# Tuning a minibinder against dephospho-CoA kinase

The surface this binder covers lies near the C-terminus of dephospho-CoA kinase from Pirellulaceae. There an exposed strand runs beside a helix, offering backbone hydrogen bonds, a nonpolar patch and a rim of charged side chains.

Target sequence: MKTIGILGGIASGKSAATEALRTLGAVVFDADKAGHRVLEMPEVKEEIRARFSSAVFDDQGNVLRPKIAELVFGDSDQHRQALADLEKISHPRIGQQLEAALHAAEVAGAPAFVVDAPVMIKVGWIRHCDYVLYVDASREKRLERALARNWTKNEFDIREAAQEKLEVKRKLADIEIPNDDDLSQLQAAIRSFWDRYIAPPPGPRGNPR

Starting binder, 74 residues: MILEVSVKGRTIEVELESEEEVILEIQDEKGKVLKRERGKDIKLTFPVKPKFVFVTVYRPDGKPVKEVILAFKQ

Backbone model:
């Protein structure tokens, strides 16, 4: 089984690339869903309560995600420290879910396993990838796509600032896939990557990579 | 390593931010080498617009270190 990491800027088309890989037969680890599941764990809730108080909980003991977002996303040292503290609580548990999902995919005989990062960089999982893909789109195109999804420019800027810099992501990548054009071109590039590196056609070239 | 890729019609131009010279190779969709250059950039105009190409960067010792997969609008 090959392991694929996906990197890119906010609204670069990472989810479309991930979906194209899923359609080809990859098992996809959903880091956002893993993050949500981690926030439901009793031990995580207790650590969040100790750091952020009961003010970020509803009357049923669930984390109020909009309240957390107000504390961790912003342009102050307090916001940056709050984000670091939240990540210190959540990332070890996300890493455990990732390792379990990888093992399950191997046992199931999946041809590939896909990790959607930025969490991959922060939990140090990038070193386990056979291939790291960077989905490249201009800031102008990424902002256009975010606005079309009813984000504000401010929401886009804040979320982008909370992630690893694009230069860092690009340097980590083995393969870059431009996505300033339409979806069909992205899908064609993903299929060509798949045929070249994941499940090459039978032929005289010997073993696949 | 950061590659800057420019696509204009049937022409691609690739530039590399690197301290050292590398080997840049352009392959067609069938894996045929169309151009190979030692340096920090490569430019190719295609006689016919391809469906996609591979641009591979090798260190001087022959180790592959990065690839760009370019799909062209037909």
């Amino acid at each position: 089984m090959k392991t694929i990491g996906i990197l890119g800027g906010i609204a670069s088309g990472k989810s479309a690339a991930t979906e194209a890989l899923r359609t080809l037969g990859a098992v996809v680890f959903d880091a956002d869903k893993a993050g949500h599941r981690v926030l439901e764990m009793p031990e995580v809730k207790e650590e969040i309560r100790a750091r952020f108080s009961s003010a970020v909980f509803d009357d049923q003991g669930n984390v109020l995600r909009p309240k957390i977002a107000e504390l961790v996303f912003g342009d102050s040292d307090q916001h940056r420290q709050a984000l670091a503290d939240l990540e210190k609580i959540s990332h070890p548990r996300i890493g455990q879910q990732l390792e379990a999902a990888l093992h399950a995919a191997e046992v199931a005989g999946a041809p590939a396993f896909v990790v959607d990062a930025p969490v991959m960089i922060k939990v140090g999982w990038i070193r386990h990838c056979d291939y790291v893909l960077y989905v490249d789109a201009s800031r102008e195109k990424r902002l256009e796509r975010a606005l079309a999804r009813n984000w504000t420019k401010n929401e886009f800027d804040i979320r982008e600032a909370a992630q690893e810099k694009l230069e860092v992501k690009r340097k980590l990548a083995d393969i870059e896939i431009p996505n300033d054009d339409d979806l069909s071109q992205l899908q064609a590039a993903i299929r060509s990557f798949w045929d070249r590196y994941i499940a090459p056609p039978p032929g005289p070239r010997g073993n696949p990579r | 390593m950061i590659l800057e890729v420019s696509v204009k019609g049937r022409t691609i131009e690739v530039e590399l931010e690197s301290e050292e010279e590398v080997i840049l190779e352009i392959q067609d969709e069938k894996g045929k080498v169309l151009k190979r250059e030692r340096g920090k950039d490569i430019k190719l105009t295609f006689p016919v617009k391809p469906k996609f190409v591979f641009v591979t960067v090798y260190r001087p010792d022959g180790k592959p270190v990065k690839e760009v997969i370019l799909a062209f609008k037909q």

All structures and binding effects here are model predictions, and experiments might show something different.

In the starting model, the binder's seventh strand pairs with the target's exposed strand, while its first, third and sixth strands reach the neighboring helices. Each candidate is made from the best design so far and compared with it. Every change is in the binder, and residues numbered above 74 belong to the target.

## The paired strand and the sheet around it

Introduce F54->D + E67->D and what you get is a large decline in predicted binding. Binder F54 originally rests against target S192 and R196, while binder E67 forms a salt bridge with R196 and a hydrogen bond with Y197. The altered binder cannot be placed reliably. Aspartate might seem a good partner for arginine, but these changes remove an aromatic surface and shorten an existing acid, and either could be costly.

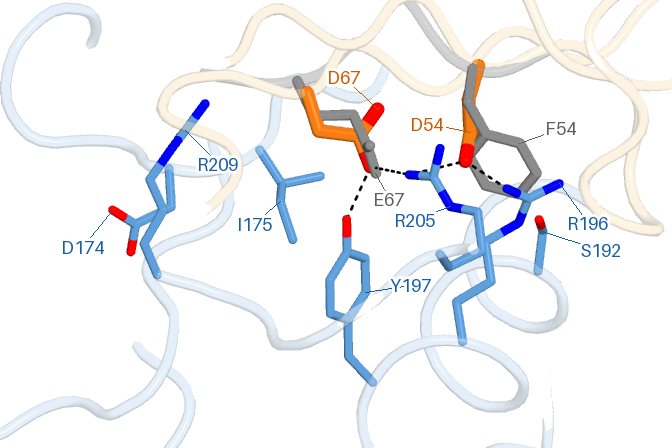
E67->D and F54->D near target D174, S192, R196 and Y197, with old side chains in gray, new ones in orange and target residues in blue. Only one of the repeated predictions is pictured each time, with dashes for its possible hydrogen bonds; the text goes by what most predictions agree on, which may be fewer bonds.

Against the best design so far, the E67->L + I69->V candidate loses heavily on predicted affinity. Leucine cannot make the salt bridge or side-chain hydrogen bond of E67. Binder I69 lies against target I175, A189 and F193, and valine brings one carbon fewer to that nonpolar patch. No dependable complex emerges to show which loss matters more.

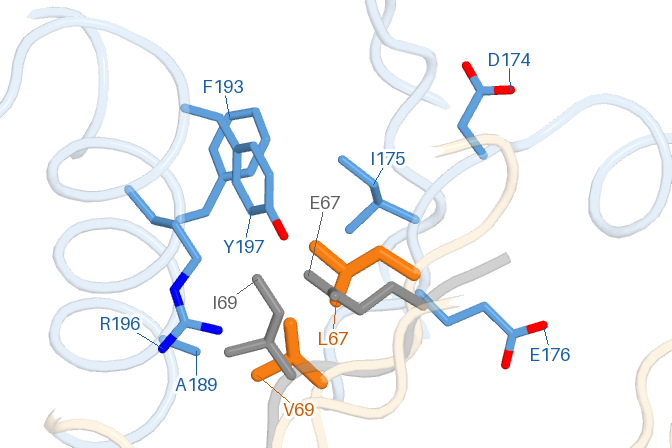
E67->L and I69->V with target I175, A189, F193, R196 and Y197.

In the model, K66->H seems to disfavor complex formation. Binder K66 donates hydrogen bonds to the backbone of target R170 and A173 and forms a salt bridge with E176. Histidine is shorter and mostly uncharged at neutral pH, so it probably cannot serve the same partners, although its placement is uncertain.

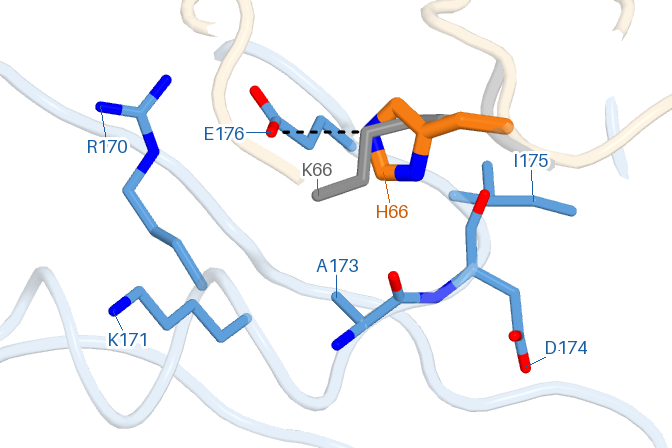
K66->H with target R170, A173 and E176.

Predicted engagement of the target wanes with E67->K. The change puts a positive charge where glutamate pairs with target R196, and the binder no longer settles into a clear position. Lysine can still make the backbone hydrogen bonds of a paired strand, so the likelier problem is a side chain that repels its former partner.

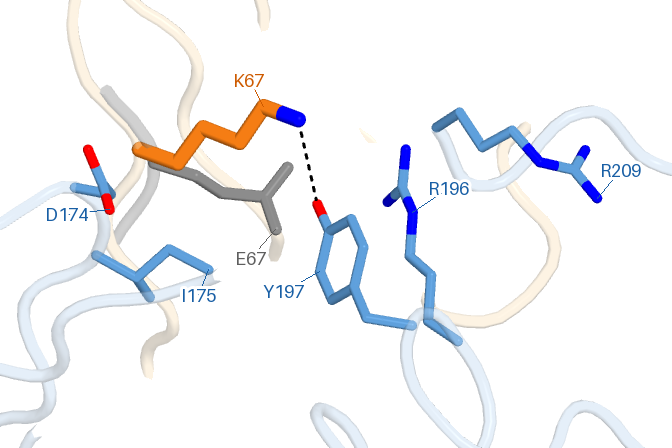
E67->K with target D174, R196 and Y197.

In terms of modelled binding, E13->D presumably makes the binder superior to the best design so far. Position 13 sits on the binder's second strand, and neither glutamate nor aspartate keeps a lasting contact with the target, so the contacts do not explain the gain. D13 is carried forward.

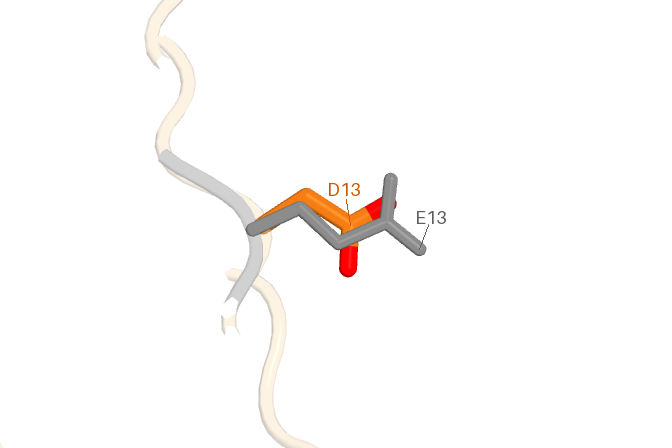
E13->D, with no target residue close enough to be drawn.

## Along the target's helices

Checked in silico, Q27->Y + L70->M looks like a major downgrade. Binder Q27, on the third strand, hydrogen-bonds to target R196, and L70, on the seventh, leans on target P178. The new complex is too uncertain to inspect. A bulky tyrosine may misplace the hydrogen bond, or flexible methionine may fit the proline ring less well.

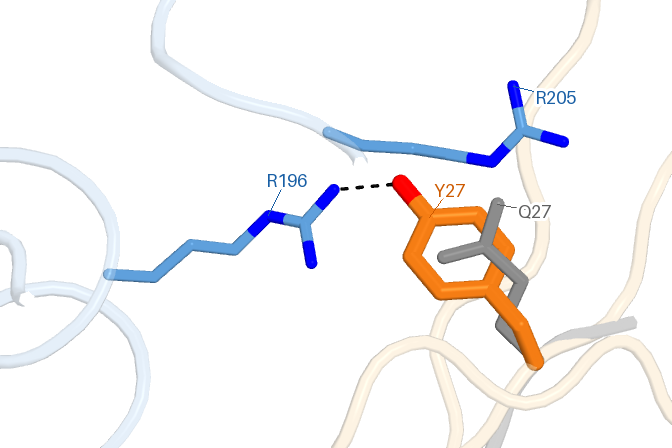
Q27->Y with target R196 and R205.

Introduce Q27->D + L70->F + A71->Q and the result is a steep decline in computed binding. Besides altering the same partners of target R196 and P178, this candidate enlarges binder A71, which sits against target Q185. Two larger neighbors could crowd the end of the paired strand, but without a trustworthy structure no single change can be blamed.

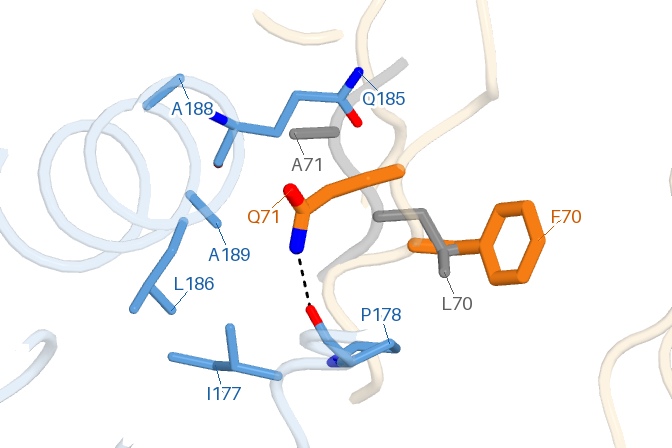
A71->Q and L70->F with target P178, Q185, A188 and A189.

The E4->Q + K66->I + F72->M candidate loses to the best design so far by a wide margin on predicted affinity. Binder E4 and K66 form salt bridges with target R170 and E176 respectively, and the backbone of F72 hydrogen-bonds to target Q185. The model finds no convincing arrangement afterward. Removing both charges is a plausible cause, especially as isoleucine's side chain also cannot bond to the target backbone.

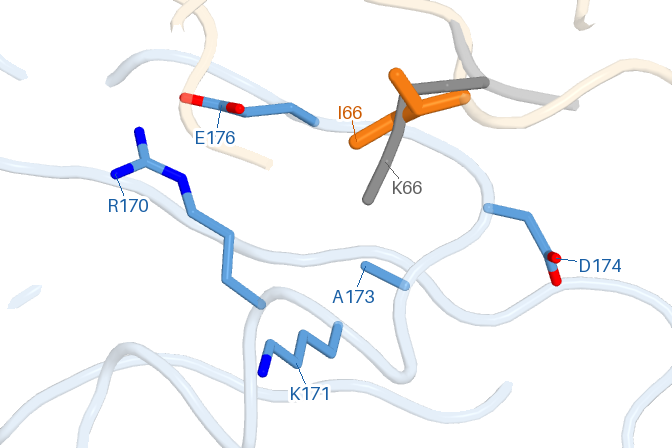
K66->I with target R170, A173 and E176.

Relative to the best design so far, F54->W seems to leave modelled complex formation about the same. In this background, phenylalanine touches target R196. Tryptophan spreads across target S192, F193, R196 and Y197 and adds a hydrogen bond to S192, but binder I2 loses touch with target E167 and K171. The local gain may be offset by that distant loss, and F54 stays.

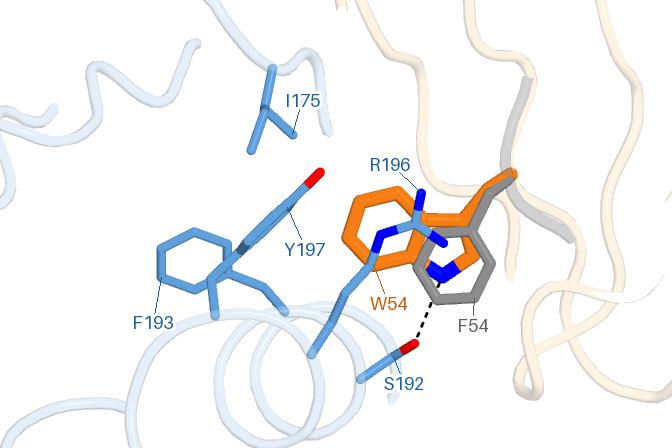
F54->W with target S192, F193, R196 and Y197.

With M1->Q + A71->L + F72->L, computed engagement of the target weakens. Binder position 1 only grazes target K171 either way, and L71 still meets Q185, but position 72 gives up its backbone hydrogen bond to Q185. Binder V68 and L70 also part from target P178. A new salt bridge between binder K73 and target D181 apparently fails to make up for the looser fit.

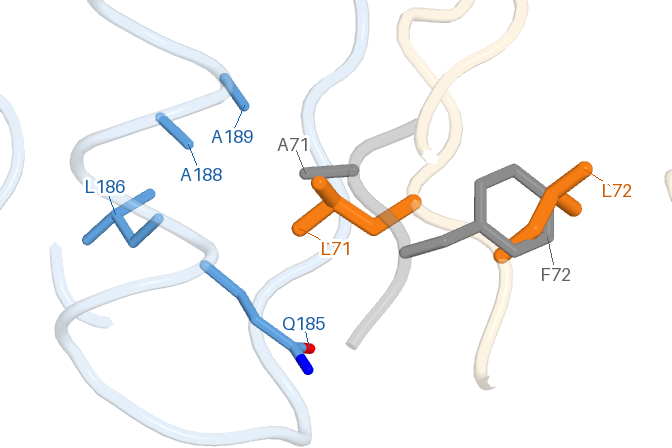
A71->L and F72->L with target Q185, L186, A188 and A189.

## The paired strand and its flanking loops

E67->R is expected to make the binder far inferior to the best design so far. Arginine is long and can donate hydrogen bonds, but here it replaces the acid that pairs with target R196, and no reliable binding position results. As with lysine, placing like charges together is the probable cause.

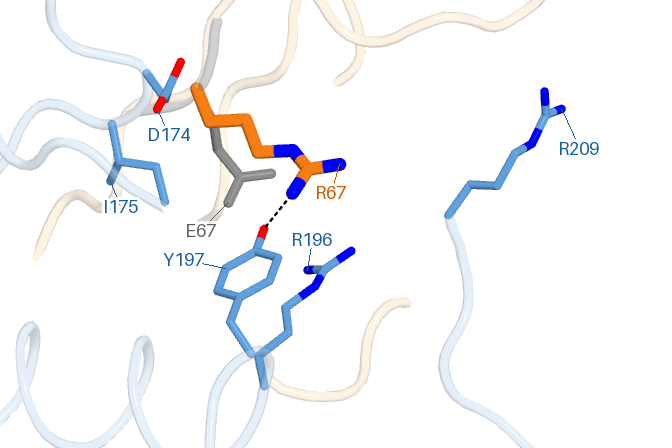
E67->R with target D174, R196 and Y197.

On computation, E67->D + F72->Y looks like a severe downgrade. Aspartate keeps the charge of E67 but may fall short of target R196 and Y197, while tyrosine alters the loop residue whose backbone bonds to target Q185. The new contacts cannot be read with confidence. Both candidates containing D67 fare poorly, which suggests that reach matters, though neither tests it alone.

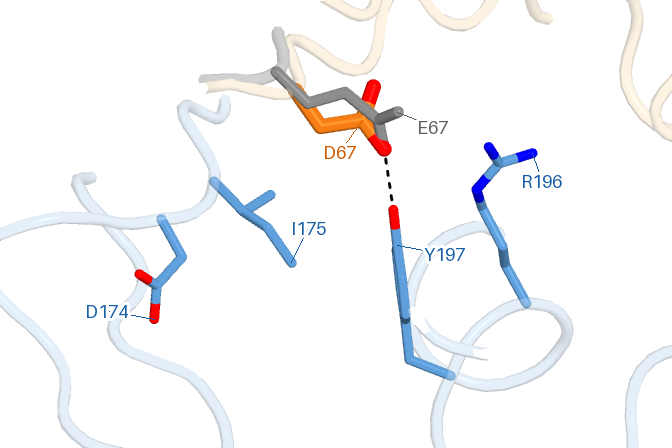
E67->D with target D174, I175, R196 and Y197.

Introduce P64->M + V65->L and you get a large improvement in predicted binding. Neither original residue, at the entrance to the binder's seventh strand, holds a steady contact. Now M64 reaches target Y131, I175 and Y197, and L65 brushes D174. The binder shifts, bringing its F52 from target S192 to Q185 and A189, and its I69 onto P178 in place of V68. The salt bridge from binder E4 to target R170 is lost.

Methionine's flexible, nonpolar chain suits an aromatic and aliphatic patch, and removing proline may also free the backbone. Because the changes come together, neither gets sole credit. Both are carried forward.

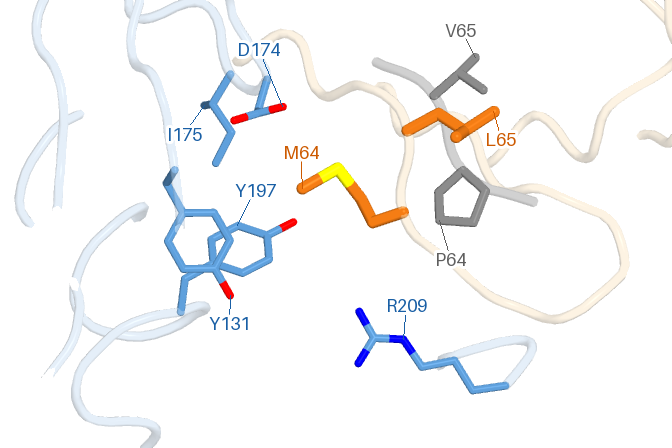
P64->M and V65->L with target Y131, D174, I175 and Y197.

## The edges near target Q185 and K171

Against this updated design, the A71->L candidate loses badly on predicted affinity. Leucine touches target P178 and Q185 just as alanine does, yet the binder moves and its I2 leaves target E167, R170 and K171. One reading is that position 71 has little spare room, so a larger side chain displaces the whole binder.

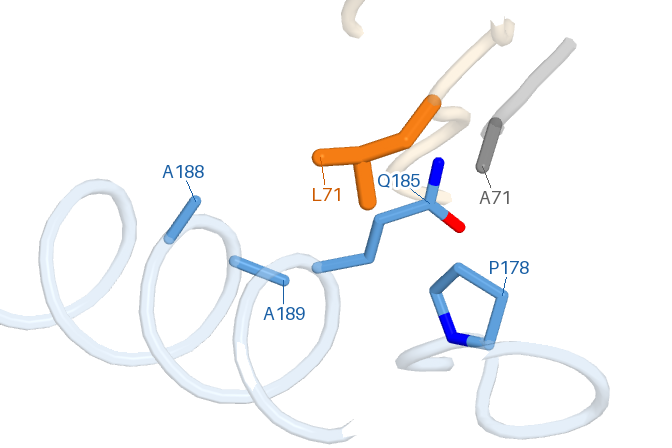
A71->L with target P178, Q185, A188 and A189.

A71->Q seems to strongly disfavor complex formation in the model. Alanine's close fit with target P178 and Q185 gives way to glancing contact with Q185, A188 and A189. The binder shifts and sheds the same I2 contacts, although its E4 regains target R170 and its F52 returns to S192. Since a polar and a nonpolar replacement each fare poorly alone, size is the likely problem.

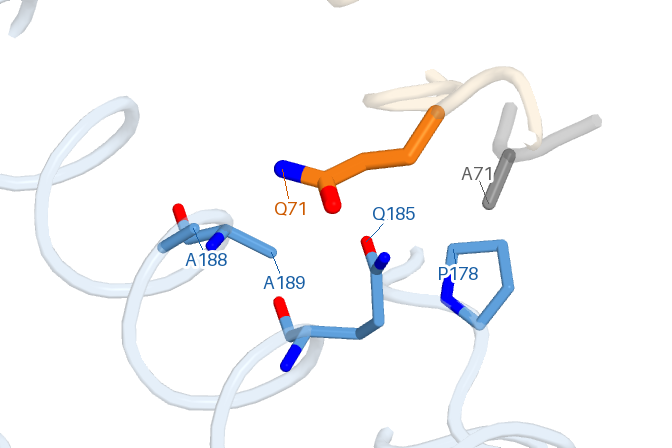
A71->Q with target P178, Q185, A188 and A189.

Predicted engagement by the I2->F + F54->N + A71->E candidate falls sharply. The original side chains cover separate areas of the target: I2 meets E167, R170 and K171, F54 meets S192 and R196, and A71 meets P178 and Q185. The new binder has no well-defined position. Crowding at 71 would fit the earlier results, but the other changes may contribute.

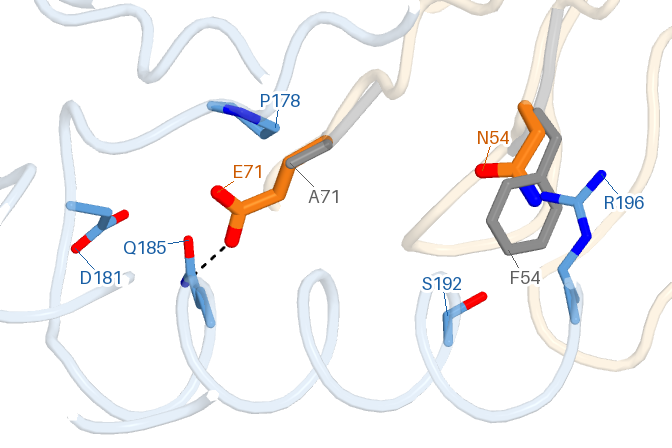
A71->E and F54->N with target P178, Q185, S192 and R196.

For modelled binding, M1->F + I2->F presumably leaves the binder far inferior to the best design so far. Binder M1 skims target R170 and K171, and I2 rests on those residues and E167, whereas neither phenylalanine stays in contact. As the binder moves, its F52 leaves target Q185 and A189 and its K66 stops leaning on D174. Binder E4 gains target R170 and I69 gains A189 and F193, apparently without compensating. The rings may be too bulky for this edge.

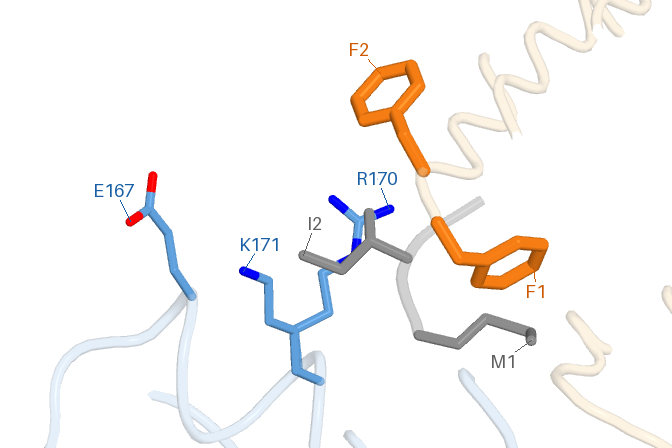
I2->F and M1->F with target E167, R170 and K171.

Checked in silico, F46->Y + F52->V + V53->I looks like an upgrade. Binder positions 46 and 53 have no lasting target contact before or after. F52 spans target Q185, A188 and A189, while the smaller valine touches only A188. The binder repositions, gaining a salt bridge from its E4 to target R170, a hydrogen bond from E29 to S192, and contact between V68 and P178.

Less bulk at 52 may allow this seating, or the other changes may adjust the binder's own sheet. The I2 contacts disappear here too, so their loss alone is unlikely to explain the earlier declines. All three changes are kept.

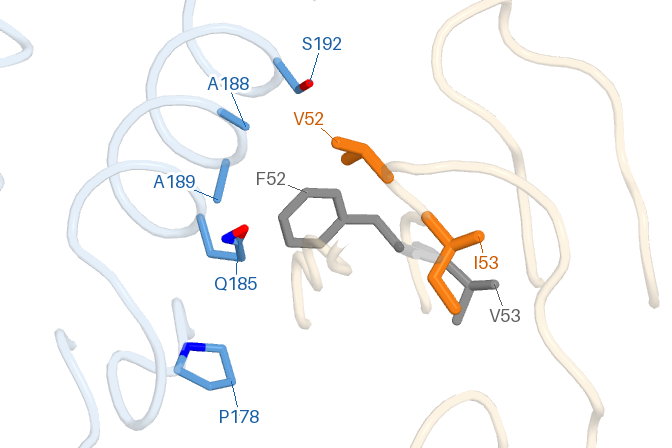
F52->V and V53->I with target P178, Q185, A188, A189 and S192.

## The interface as a whole

The best design overall carries E13->D + F46->Y + F52->V + V53->I + P64->M + V65->L. It is predicted to bind far better than the starting design, and its interface is modelled with confidence.

Final sequence: MILEVSVKGRTIDVELESEEEVILEIQDEKGKVLKRERGKDIKLTYPVKPKVIFVTVYRPDGKMLKEVILAFKQ

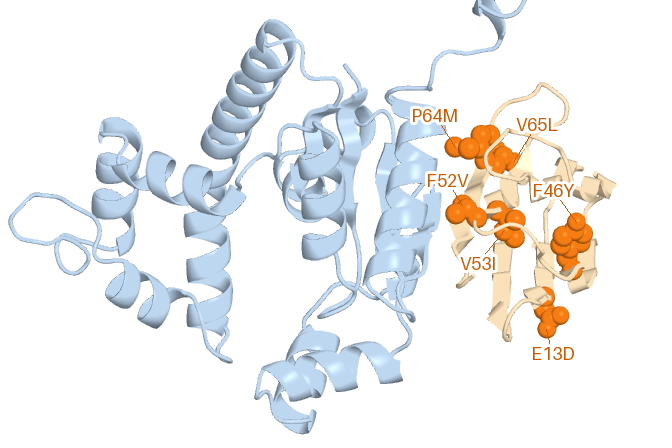
The whole final complex, with the target in pale blue, the binder in pale orange and the side chains that differ from the start as orange spheres.

The predictions favor a binder strand that pairs with the backbone of target D174 and E176 and presents well-matched side chains along its length. Lysine at binder position 66 reaches target E176 and the backbone of R170 and A173. Glutamate at 67 supplies the charge and length for target R196 and Y197. Isoleucine at 69 covers target I175, A189 and F193, nonpolar V68 and L70 meet target P178, and position 71 does best as a small alanine.

Around that strand, the predictions favor an aromatic ring at binder position 54, with phenylalanine and tryptophan about equal. They also favor methionine at 64 together with leucine at 65, and valine at 52 in company with Y46 and I53. Polar contacts complete the rim, joining binder E4 to target R170, Q27 to R196, E29 to S192, and K73 to D181 and D182.

The clearest things to avoid, by these predictions, are a positive charge at 67, histidine at 66 and a larger side chain at 71. Evidence from combined changes also argues against a shorter acid at 67, a small polar residue at 54 and aromatic bulk at the binder's N-terminus.